Shaping a minibinder for a DUF5329 protein

An isoleucine stands out in a loop of the target, a DUF5329 domain-containing protein from Cellvibrionaceae, offering a hydrophobic side chain among polar neighbors and arginines. The structures and binding effects described here all come from computation, and none is an experimental result.

Target sequence, possibly one domain of the protein: MLVSSHAATAADQQTEAEREIQYLITFVADSGASFVRNGTAHDAKEAAGHLAMKYRNASRYAKTADDFIDNLASKSSITRRLYTVTTADGRELTASEWLHSALDEYRQSVSASSP

Starting binder, 63 residues: NKEKKIKVLKKIIKLYKEIILELQKQGKDPDEYEKDFFEKHDELYELLKESGKDPEKVAAIFI

A model of the two together, with the target as the first chain:
């Protein structure tokens, strides 16, 4: 009898941090928000793609979702300018504030679902 | 030759950083160069690991 080694190996590597980071990237992609980097506005899909690119190339600095927000998703690593967001309903805030709030809500929803 | 590639990558990363900062001074969008910077930095990080070096001592200054 063959046991699928591919599925077991791939499936057991997902971590809570990776789940939370993927949630945040998808949250951005689906938000309809405008994301400003270095003075230029990007739509929600472009913003999510940029964060995914940073995570893919610098995941060593994102061992938790909190680290992902603080080290990769809050500001340009080179210019040091903060990322800002205008939400679909017109609220303006930093990307850090917005993503930490989204992460907190996600974590509360997961805790409320678990007996 | 890993040592030559490491030296070249370090030069490329330094140039991208300088370009990004100059574009910012000019009020221009550095986004494509930031993307390239992260890709080259990751390449350097992995090459340092493969060479038995501590990438955090060498490459951490680029984050």

That isoleucine is target Ile78. The binder's first helix approaches its loop, while the second runs past target Arg37, Met53 and Arg60. Each mutant is made from, and compared with, the best design so far, called the template. Swaps are always in the binder, and the residues they touch always belong to the target.

1. Q: Binder Gln24 rests against target Thr79 and Arg81, while Ile63 has no lasting contact. What follows from p.Gln24Asp and p.Ile63Val? A: The mutant comes out ahead in the prediction and becomes the template. Asp24 keeps both neighbors and adds a salt bridge to Arg81, a plausible source of the gain. Val63 has no stable partner in this model.

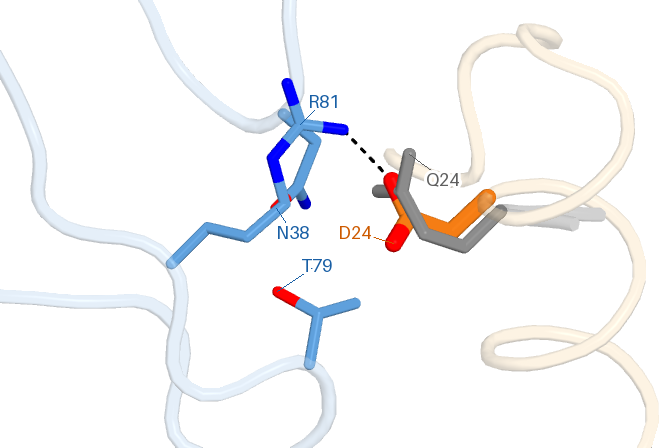
The p.Gln24Asp site near target Thr79 and Arg81, with the old side chain gray, the new one orange and target residues blue. These views use one predicted model apiece and draw its polar contacts as dashes; the text counts only contacts that most of the models share.

2. Q: Binder Ile20 leans on target Ile78, and Asp29 on Thr40. How do p.Ile20Ala and p.Asp29Glu fare? A: They are predicted to destabilize the complex. Ala20 still meets Ile78 and Glu29 hydrogen-bonds to His42, but binder Leu21 leaves Ile78 and Glu34 trades its bonds to Asn38 and Ser76 for one to His50. Alanine may cover Ile78 too thinly, or the longer acid may shift the binder.

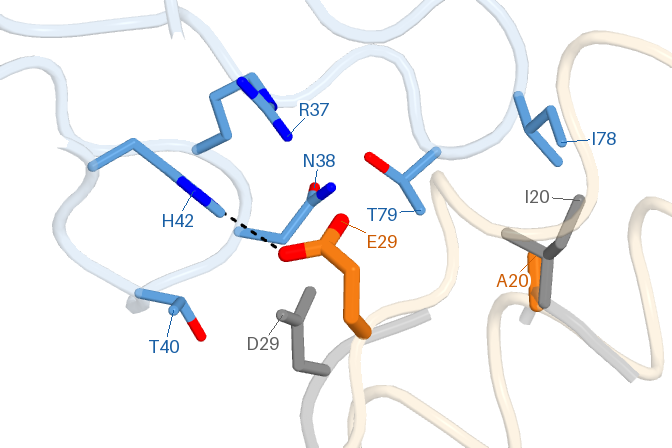
The p.Asp29Glu and p.Ile20Ala sites with target Thr40, His42 and Ile78.

3. Q: Binder Asp24 pairs with target Arg81, and Phe37 lies against Ile78. What about p.Asp24Ile with p.Phe37His? A: This mutant is less likely to bind, by the model. Ile24 touches Asn38 instead, and binder Pro30 and Glu34 lose their hold on that residue. His37 still meets Ile78, but its polar ring probably suits that surface less well.

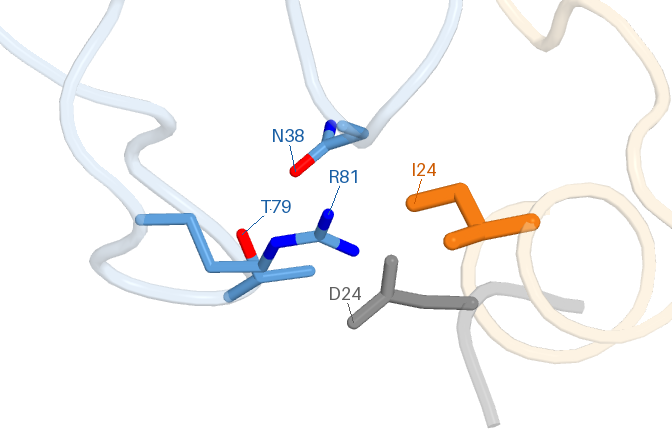
The p.Asp24Ile site with target Asn38, Thr79 and Arg81.

4. Q: Binder Asp31 and Asp42 form salt bridges with target Arg37 and Arg60 respectively, and Phe62 touches Tyr61 and Ser77. What do p.Asp31Asn, p.Asp42Ser and p.Phe62Leu do? A: Together they are predicted to stabilize the complex, and all are carried forward. Asn31 hydrogen-bonds to Arg37 and touches His42, Ser42 sits against Asn57, and Leu62 keeps Tyr61. Both salt bridges disappear, so fit may matter more than charge here, though no swap can be credited alone.

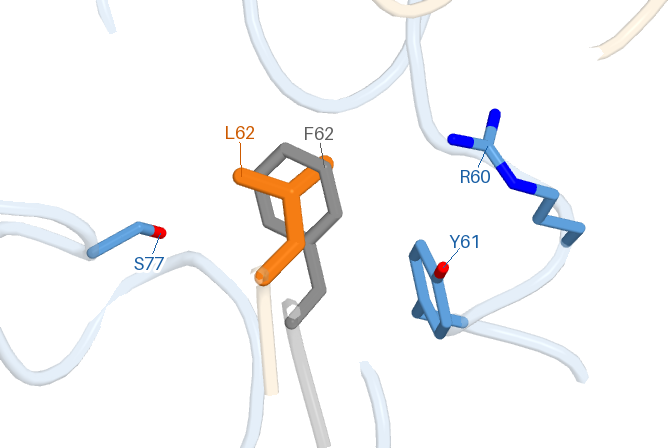
The p.Phe62Leu site with target Arg60, Tyr61 and Ser77.

5. Q: Binder Ser42 adjoins target Asn57, and Glu56 grazes Arg60 and Tyr61. Where do p.Ser42Gly and p.Glu56Asp lead? A: The prediction is about level, so the template stays. Asp56 gains a salt bridge to Arg60, while Gly42 hardly reaches Asn57 and binder Asp24 fits less closely against Arg81. Gains and losses may cancel.

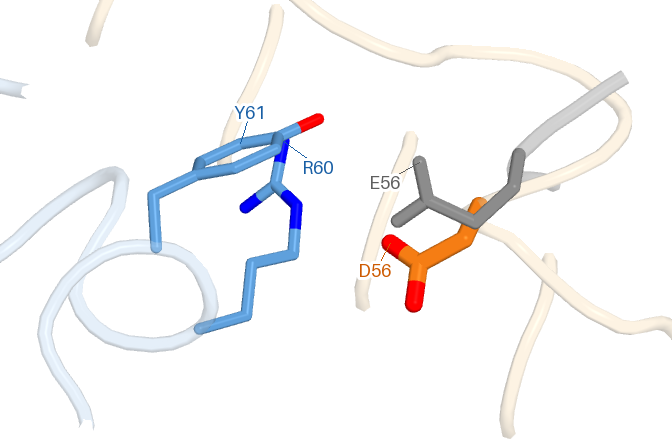
The p.Glu56Asp site with target Arg60 and Tyr61.

6. Q: Binder Tyr45 lies along target Arg60, and Val63 now nestles against Tyr61 and Asn71. What is the effect of p.Tyr45His and p.Val63Ala? A: The mutant falls far behind in the prediction. His45 stays on Arg60 and adds a hydrogen bond, but Ala63 leaves both partners and merely brushes Arg80. Lost packing at the tail is a likely cost, and the smaller ring may contribute.

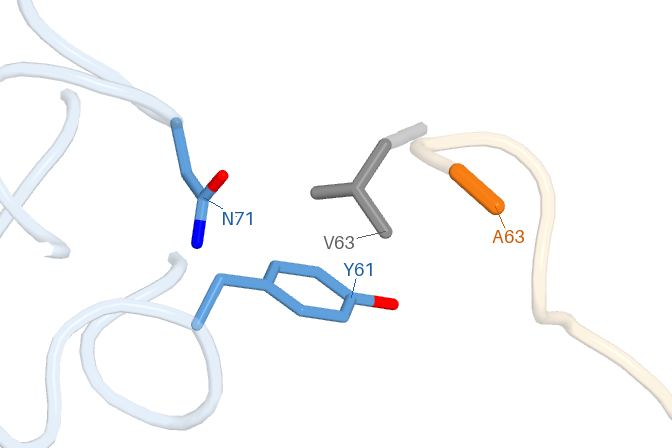
The p.Val63Ala site with target Tyr61 and Asn71.

7. Q: Binder Glu34 hydrogen-bonds to target Asn38 and Ser76, and Ser42 touches Asn57. How does the model treat p.Glu34Leu with p.Ser42Gln? A: It finds binding much less likely. The mutant cannot be placed reliably, so its contacts are unknown. A leucine side chain cannot make the glutamate's hydrogen bonds, and glutamine may be too long at position 42.

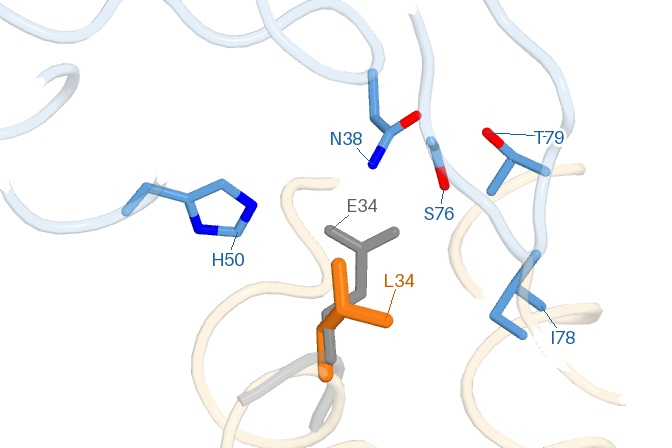
The p.Glu34Leu mutant laid onto the template's pose, near target Asn38, Ser76 and Ile78.

8. Q: Binder Lys35 skims target Met53, while Phe38 covers Met53, Lys54, Ala58 and Ser77. What comes of p.Lys35Asp and p.Phe38Ile? A: The pair comes out ahead in the prediction and joins the template. Asp35 forms a salt bridge with Arg37, hydrogen-bonds to His50 and touches Met53. Ile38 fits against Met53, Lys54 and Asn57, and binder Asn31 now bonds to the backbone of Arg37. An acid probably suits this basic pocket better than lysine, though the isoleucine may help too.

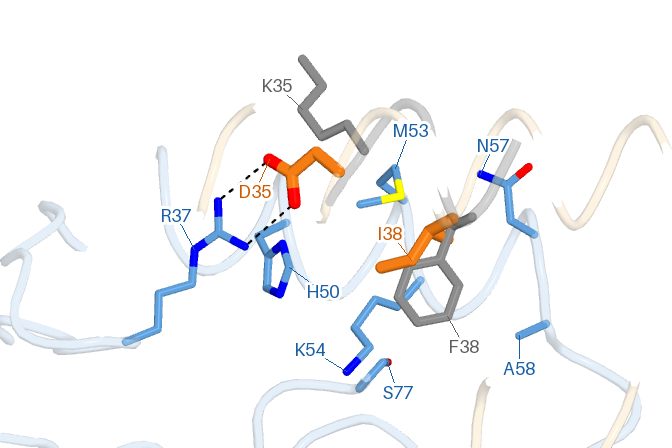
The p.Phe38Ile and p.Lys35Asp sites with target Arg37, His50, Met53 and Lys54.

9. Q: Binder Asn31 bonds to target Asn38 and the Arg37 backbone, and Val63 touches Tyr61 and Asn71, with a backbone bond to Arg80. What happens with p.Asn31Gln and p.Val63Trp? A: A large destabilization is predicted. Gln31 bonds to the Arg37 and His42 side chains, and Trp63 lies against Tyr61 and Ser77, away from Asn71. Binder Asp35 loses its salt bridge and Ser42 its bond to Asn57, suggesting that the added bulk displaces the binder.

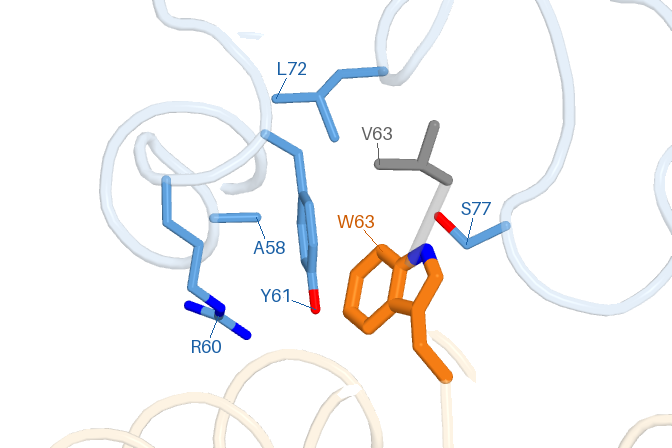
The p.Val63Trp site near target Tyr61, Leu72 and Ser77, with the old binder laid onto the new pose.

10. Q: Binder Ile20 contacts target Ile78, while Ile61 only brushes Ser77 and Ile78. What do p.Ile20Val and p.Ile61Pro bring? A: By the model, binding becomes more likely, and this mutant is the new template. Val20 keeps Ile78 and Pro61 grazes Tyr61. Binder Leu62 gains a backbone hydrogen bond to Tyr61, although Ile38 slips off Asn57. Proline restricts the backbone and may hold the tail in a useful shape.

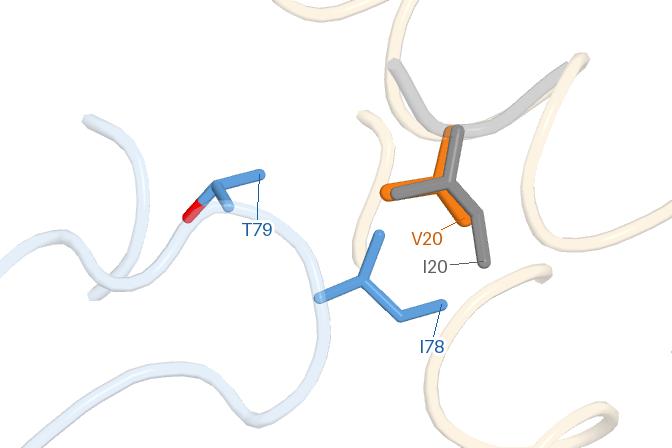
The p.Ile20Val site with target Ile78 and Thr79.

11. Q: Binder Ile38 sits against target Met53 and Lys54, and His41 hydrogen-bonds to Arg60. How do p.Ile38His and p.His41Tyr compare? A: They come out far behind in the prediction. His38 keeps the same neighbors, but Tyr41 only skims Arg60 and Tyr61. Binder Leu62 loses Tyr61, and Lys17 loses Ile78. Tyrosine may be too large for its place, and histidine too polar beside Met53.

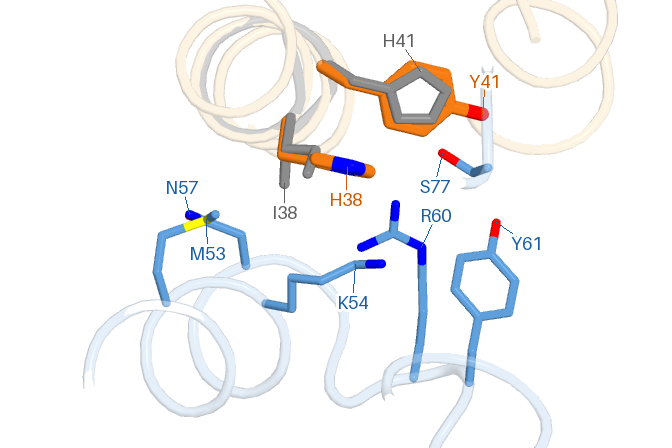
The p.Ile38His and p.His41Tyr sites with target Met53, Lys54, Arg60 and Tyr61.

12. Q: Binder Glu34 bonds to target Asn38, Ser76 and the backbone of Ser77 and Ile78, Phe37 touches Ile78, and Ser42 bonds to Asn57. What results from p.Glu34Tyr, p.Phe37Ile and p.Ser42Gln? A: The modelled complex is strongly destabilized. Tyr34 lies on the loop but keeps only the bond to the Ser77 backbone. Ile37 still meets Ile78, Gln42 bonds to Arg60 instead, and binder Leu62 leaves Tyr61. The broken network around position 34 is one likely cause.

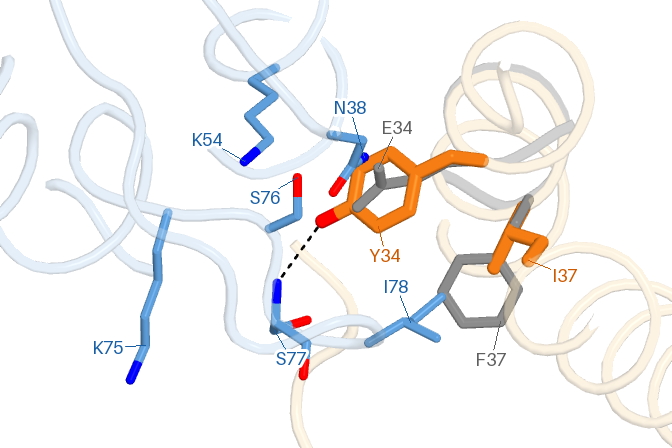
The p.Glu34Tyr and p.Phe37Ile sites with target Asn38, Ser76, Ser77 and Ile78.

13. Q: Binder Phe37 rests on target Ile78, Tyr45 on Arg60, and Val63 on Tyr61 and Asn71. What about p.Phe37Leu, p.Tyr45Asn and p.Val63Ala? A: Binding is far less likely, by the model. Leu37, Asn45 and Ala63 make only glancing contact, with Ile78, Asn57 and Ser77 respectively, and binder Glu34 loses part of its grip on the loop. The smaller side chains apparently leave too much surface uncovered.

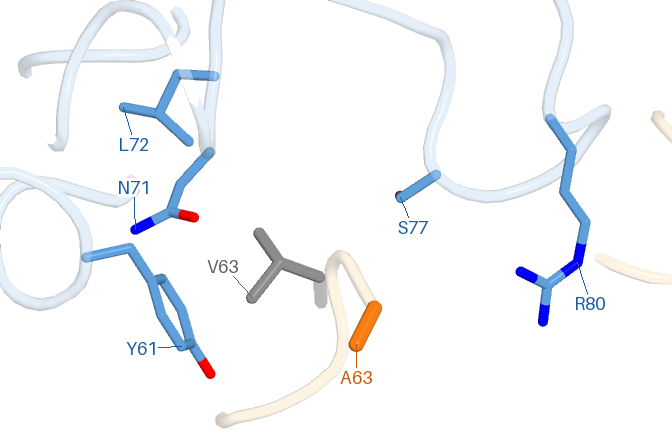
The p.Val63Ala site with target Tyr61, Asn71 and Ser77.

14. Q: Binder Asn1 and Glu22 have no lasting contact with the target. What do p.Asn1Ser and p.Glu22Lys do? A: Predicted binding is essentially unchanged, and the template stays. Neither new residue engages the target, which probably explains why even a charge reversal is tolerated.

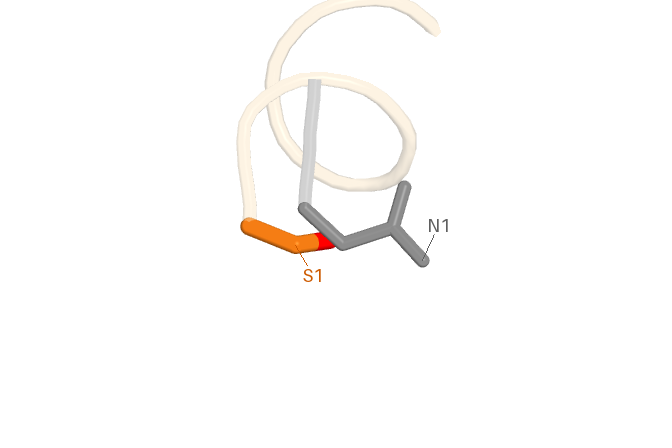
The p.Asn1Ser site, with no target residue close enough to draw.

15. Q: Binder Asp35 engages target Arg37, His50 and Met53, Tyr45 lies along Arg60, and Leu62 holds Tyr61. How do p.Asp35Phe, p.Tyr45Gln and p.Leu62Trp turn out? A: The prediction puts them far behind. Phe35 keeps its neighbors without the polar bonds, and Gln45 stays by Arg60, which loses its bond to binder His41. Trp62 leaves Tyr61 for Lys54, Ala58, Leu72 and Ser77. Broader packing seemingly cannot replace the specific bonds lost.

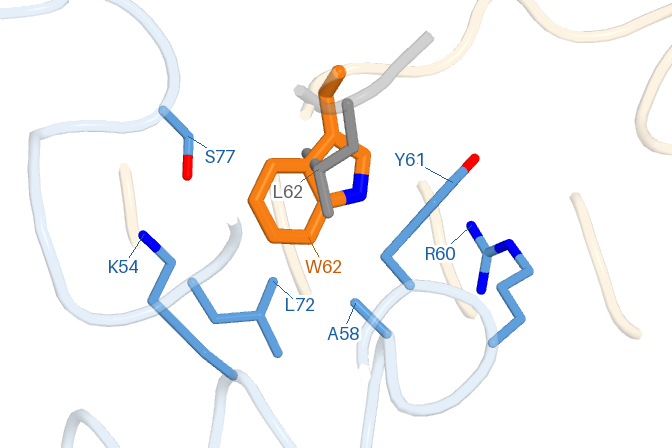
The p.Leu62Trp site with target Lys54, Ala58, Tyr61, Leu72 and Ser77.

16. Q: Binder Asn31 bonds to target Asn38 and the Arg37 backbone, and Tyr45 flanks Arg60. What follows p.Asn31Tyr and p.Tyr45Glu? A: They are predicted to destabilize the complex greatly. Tyr31 touches Arg37 and His42 but gives up Asn38. Binder Glu45 and Glu56 both form salt bridges with Arg60, while His41 loses its bond there and Leu62 its backbone bond to Tyr61. This arginine may be better served by an aromatic face than by extra charge.

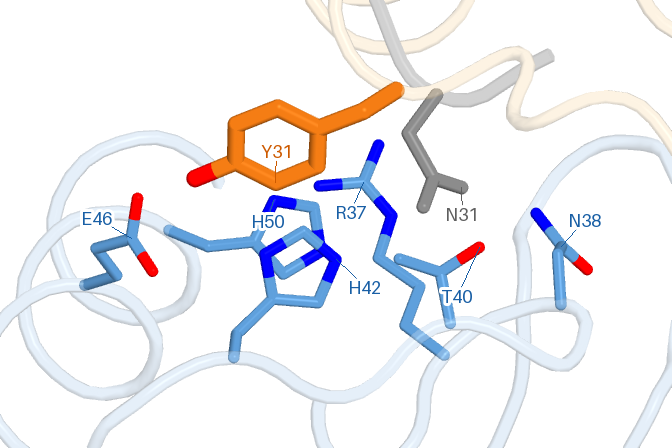
The p.Asn31Tyr site with target Arg37, Asn38 and His42.

17. Q: Binder Pro30 touches target Asn38, Asp35 bonds to Arg37 and His50, and Phe37 meets Ile78. Where do p.Pro30Ile, p.Asp35Gln and p.Phe37Leu land? A: Far behind the template in the prediction. Ile30 and Leu37 keep their partners, but Gln35 retains only Met53, and binder Lys17 and Val20 come off Ile78. Both the missing charge and thinner cover over Ile78 could be responsible.

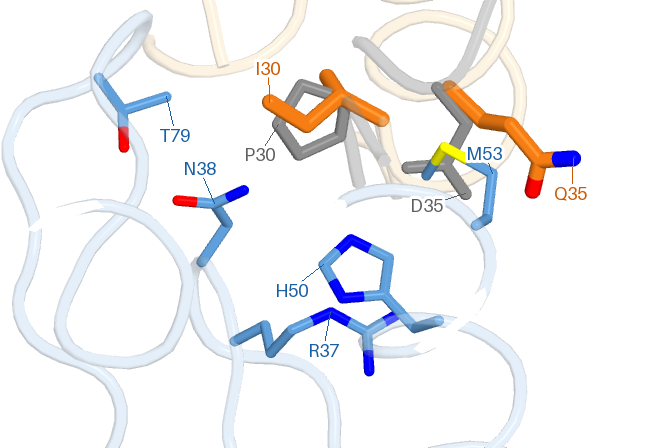
The p.Asp35Gln and p.Pro30Ile sites with target Arg37, Asn38, His50 and Met53.

18. Q: Binder Asp24 pairs with target Arg81, Glu50 has no regular partner, and Val63 touches Tyr61 and Asn71. What is the verdict on p.Asp24Ser, p.Glu50Lys and p.Val63Leu? A: The model sees about a tie, and the template is kept. Leu63 preserves both contacts, Lys50 remains free, and Ser24 scarcely reaches Thr79 and Arg81. The Arg81 salt bridge thus looks dispensable here, unless another swap compensates.

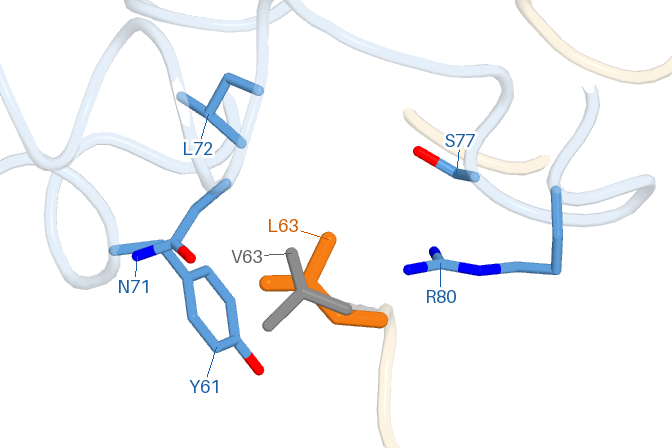
The p.Val63Leu site with target Tyr61 and Asn71.

19. Q: Binder Glu34 bonds to target Asn38 and the loop from Ser76 to Ile78, while Glu56 grazes Arg60. What do p.Glu34Leu and p.Glu56Lys produce? A: The mutant is less likely to bind, by the model. Leu34 rests against Ser77 and Ile78 without hydrogen bonds, and Lys56 has no stable contact. The lost bonds are the likelier cause, though lysine near Arg60 may also be unfavorable.

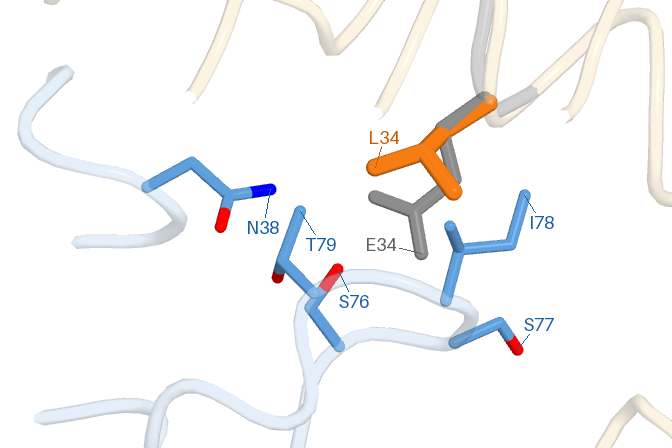
The p.Glu34Leu site with target Asn38, Ser76, Ser77 and Ile78.

The best design overall is mutant 10, which also carries the swaps of mutants 1, 4 and 8. It comes out far ahead of the start in the prediction, with a confidently modelled interface.

Final binder: NKEKKIKVLKKIIKLYKEIVLELDKQGKDPNEYEDDFIEKHSELYELLKESGKDPEKVAAPLV

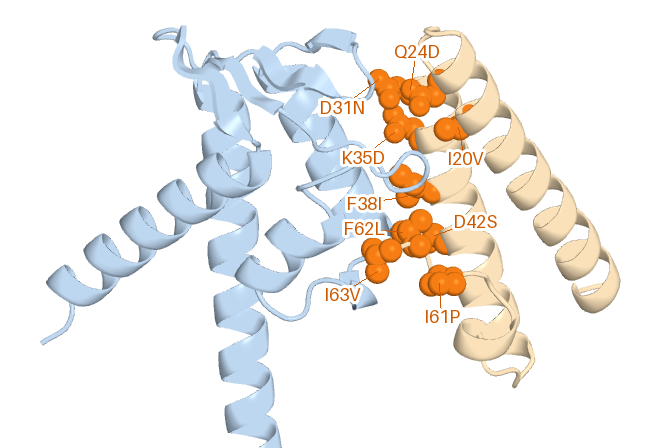
The final complex, with the target pale blue, the binder pale orange and side chains that differ from the start as orange spheres.

What does this target want? Every mutant combines swaps, so preferences at single positions are inferences. The predictions favor surrounding target Ile78 with binder Lys17, Val20, Leu21 and Phe37, while binder Glu34 hydrogen-bonds to that loop and to Asn38. Near target Arg37 and His50, they favor short polar side chains, Asn31 and an acidic Asp35. Binder Ile38 supplies a compact hydrophobic contact with Met53 and Lys54, a small residue at position 42 fits beside Asn57, and binder His41 and Tyr45 attend Arg60. In the binder's tail, Pro61, Leu62 and a valine or leucine at position 63 suit the patch around target Tyr61 and Asn71. Binder position 24 accepts aspartate or serine.

The predictions disfavor designs that replace binder Glu34, Asp35, Phe37 or Tyr45, enlarge positions 31, 41 or 42, shrink positions 20 or 63 to alanine, or put tryptophan in the tail. Extra salt bridges to target Arg60 bring no evident predicted gain, so preserving packing and hydrogen bonds appears to count for more than pairing every charge.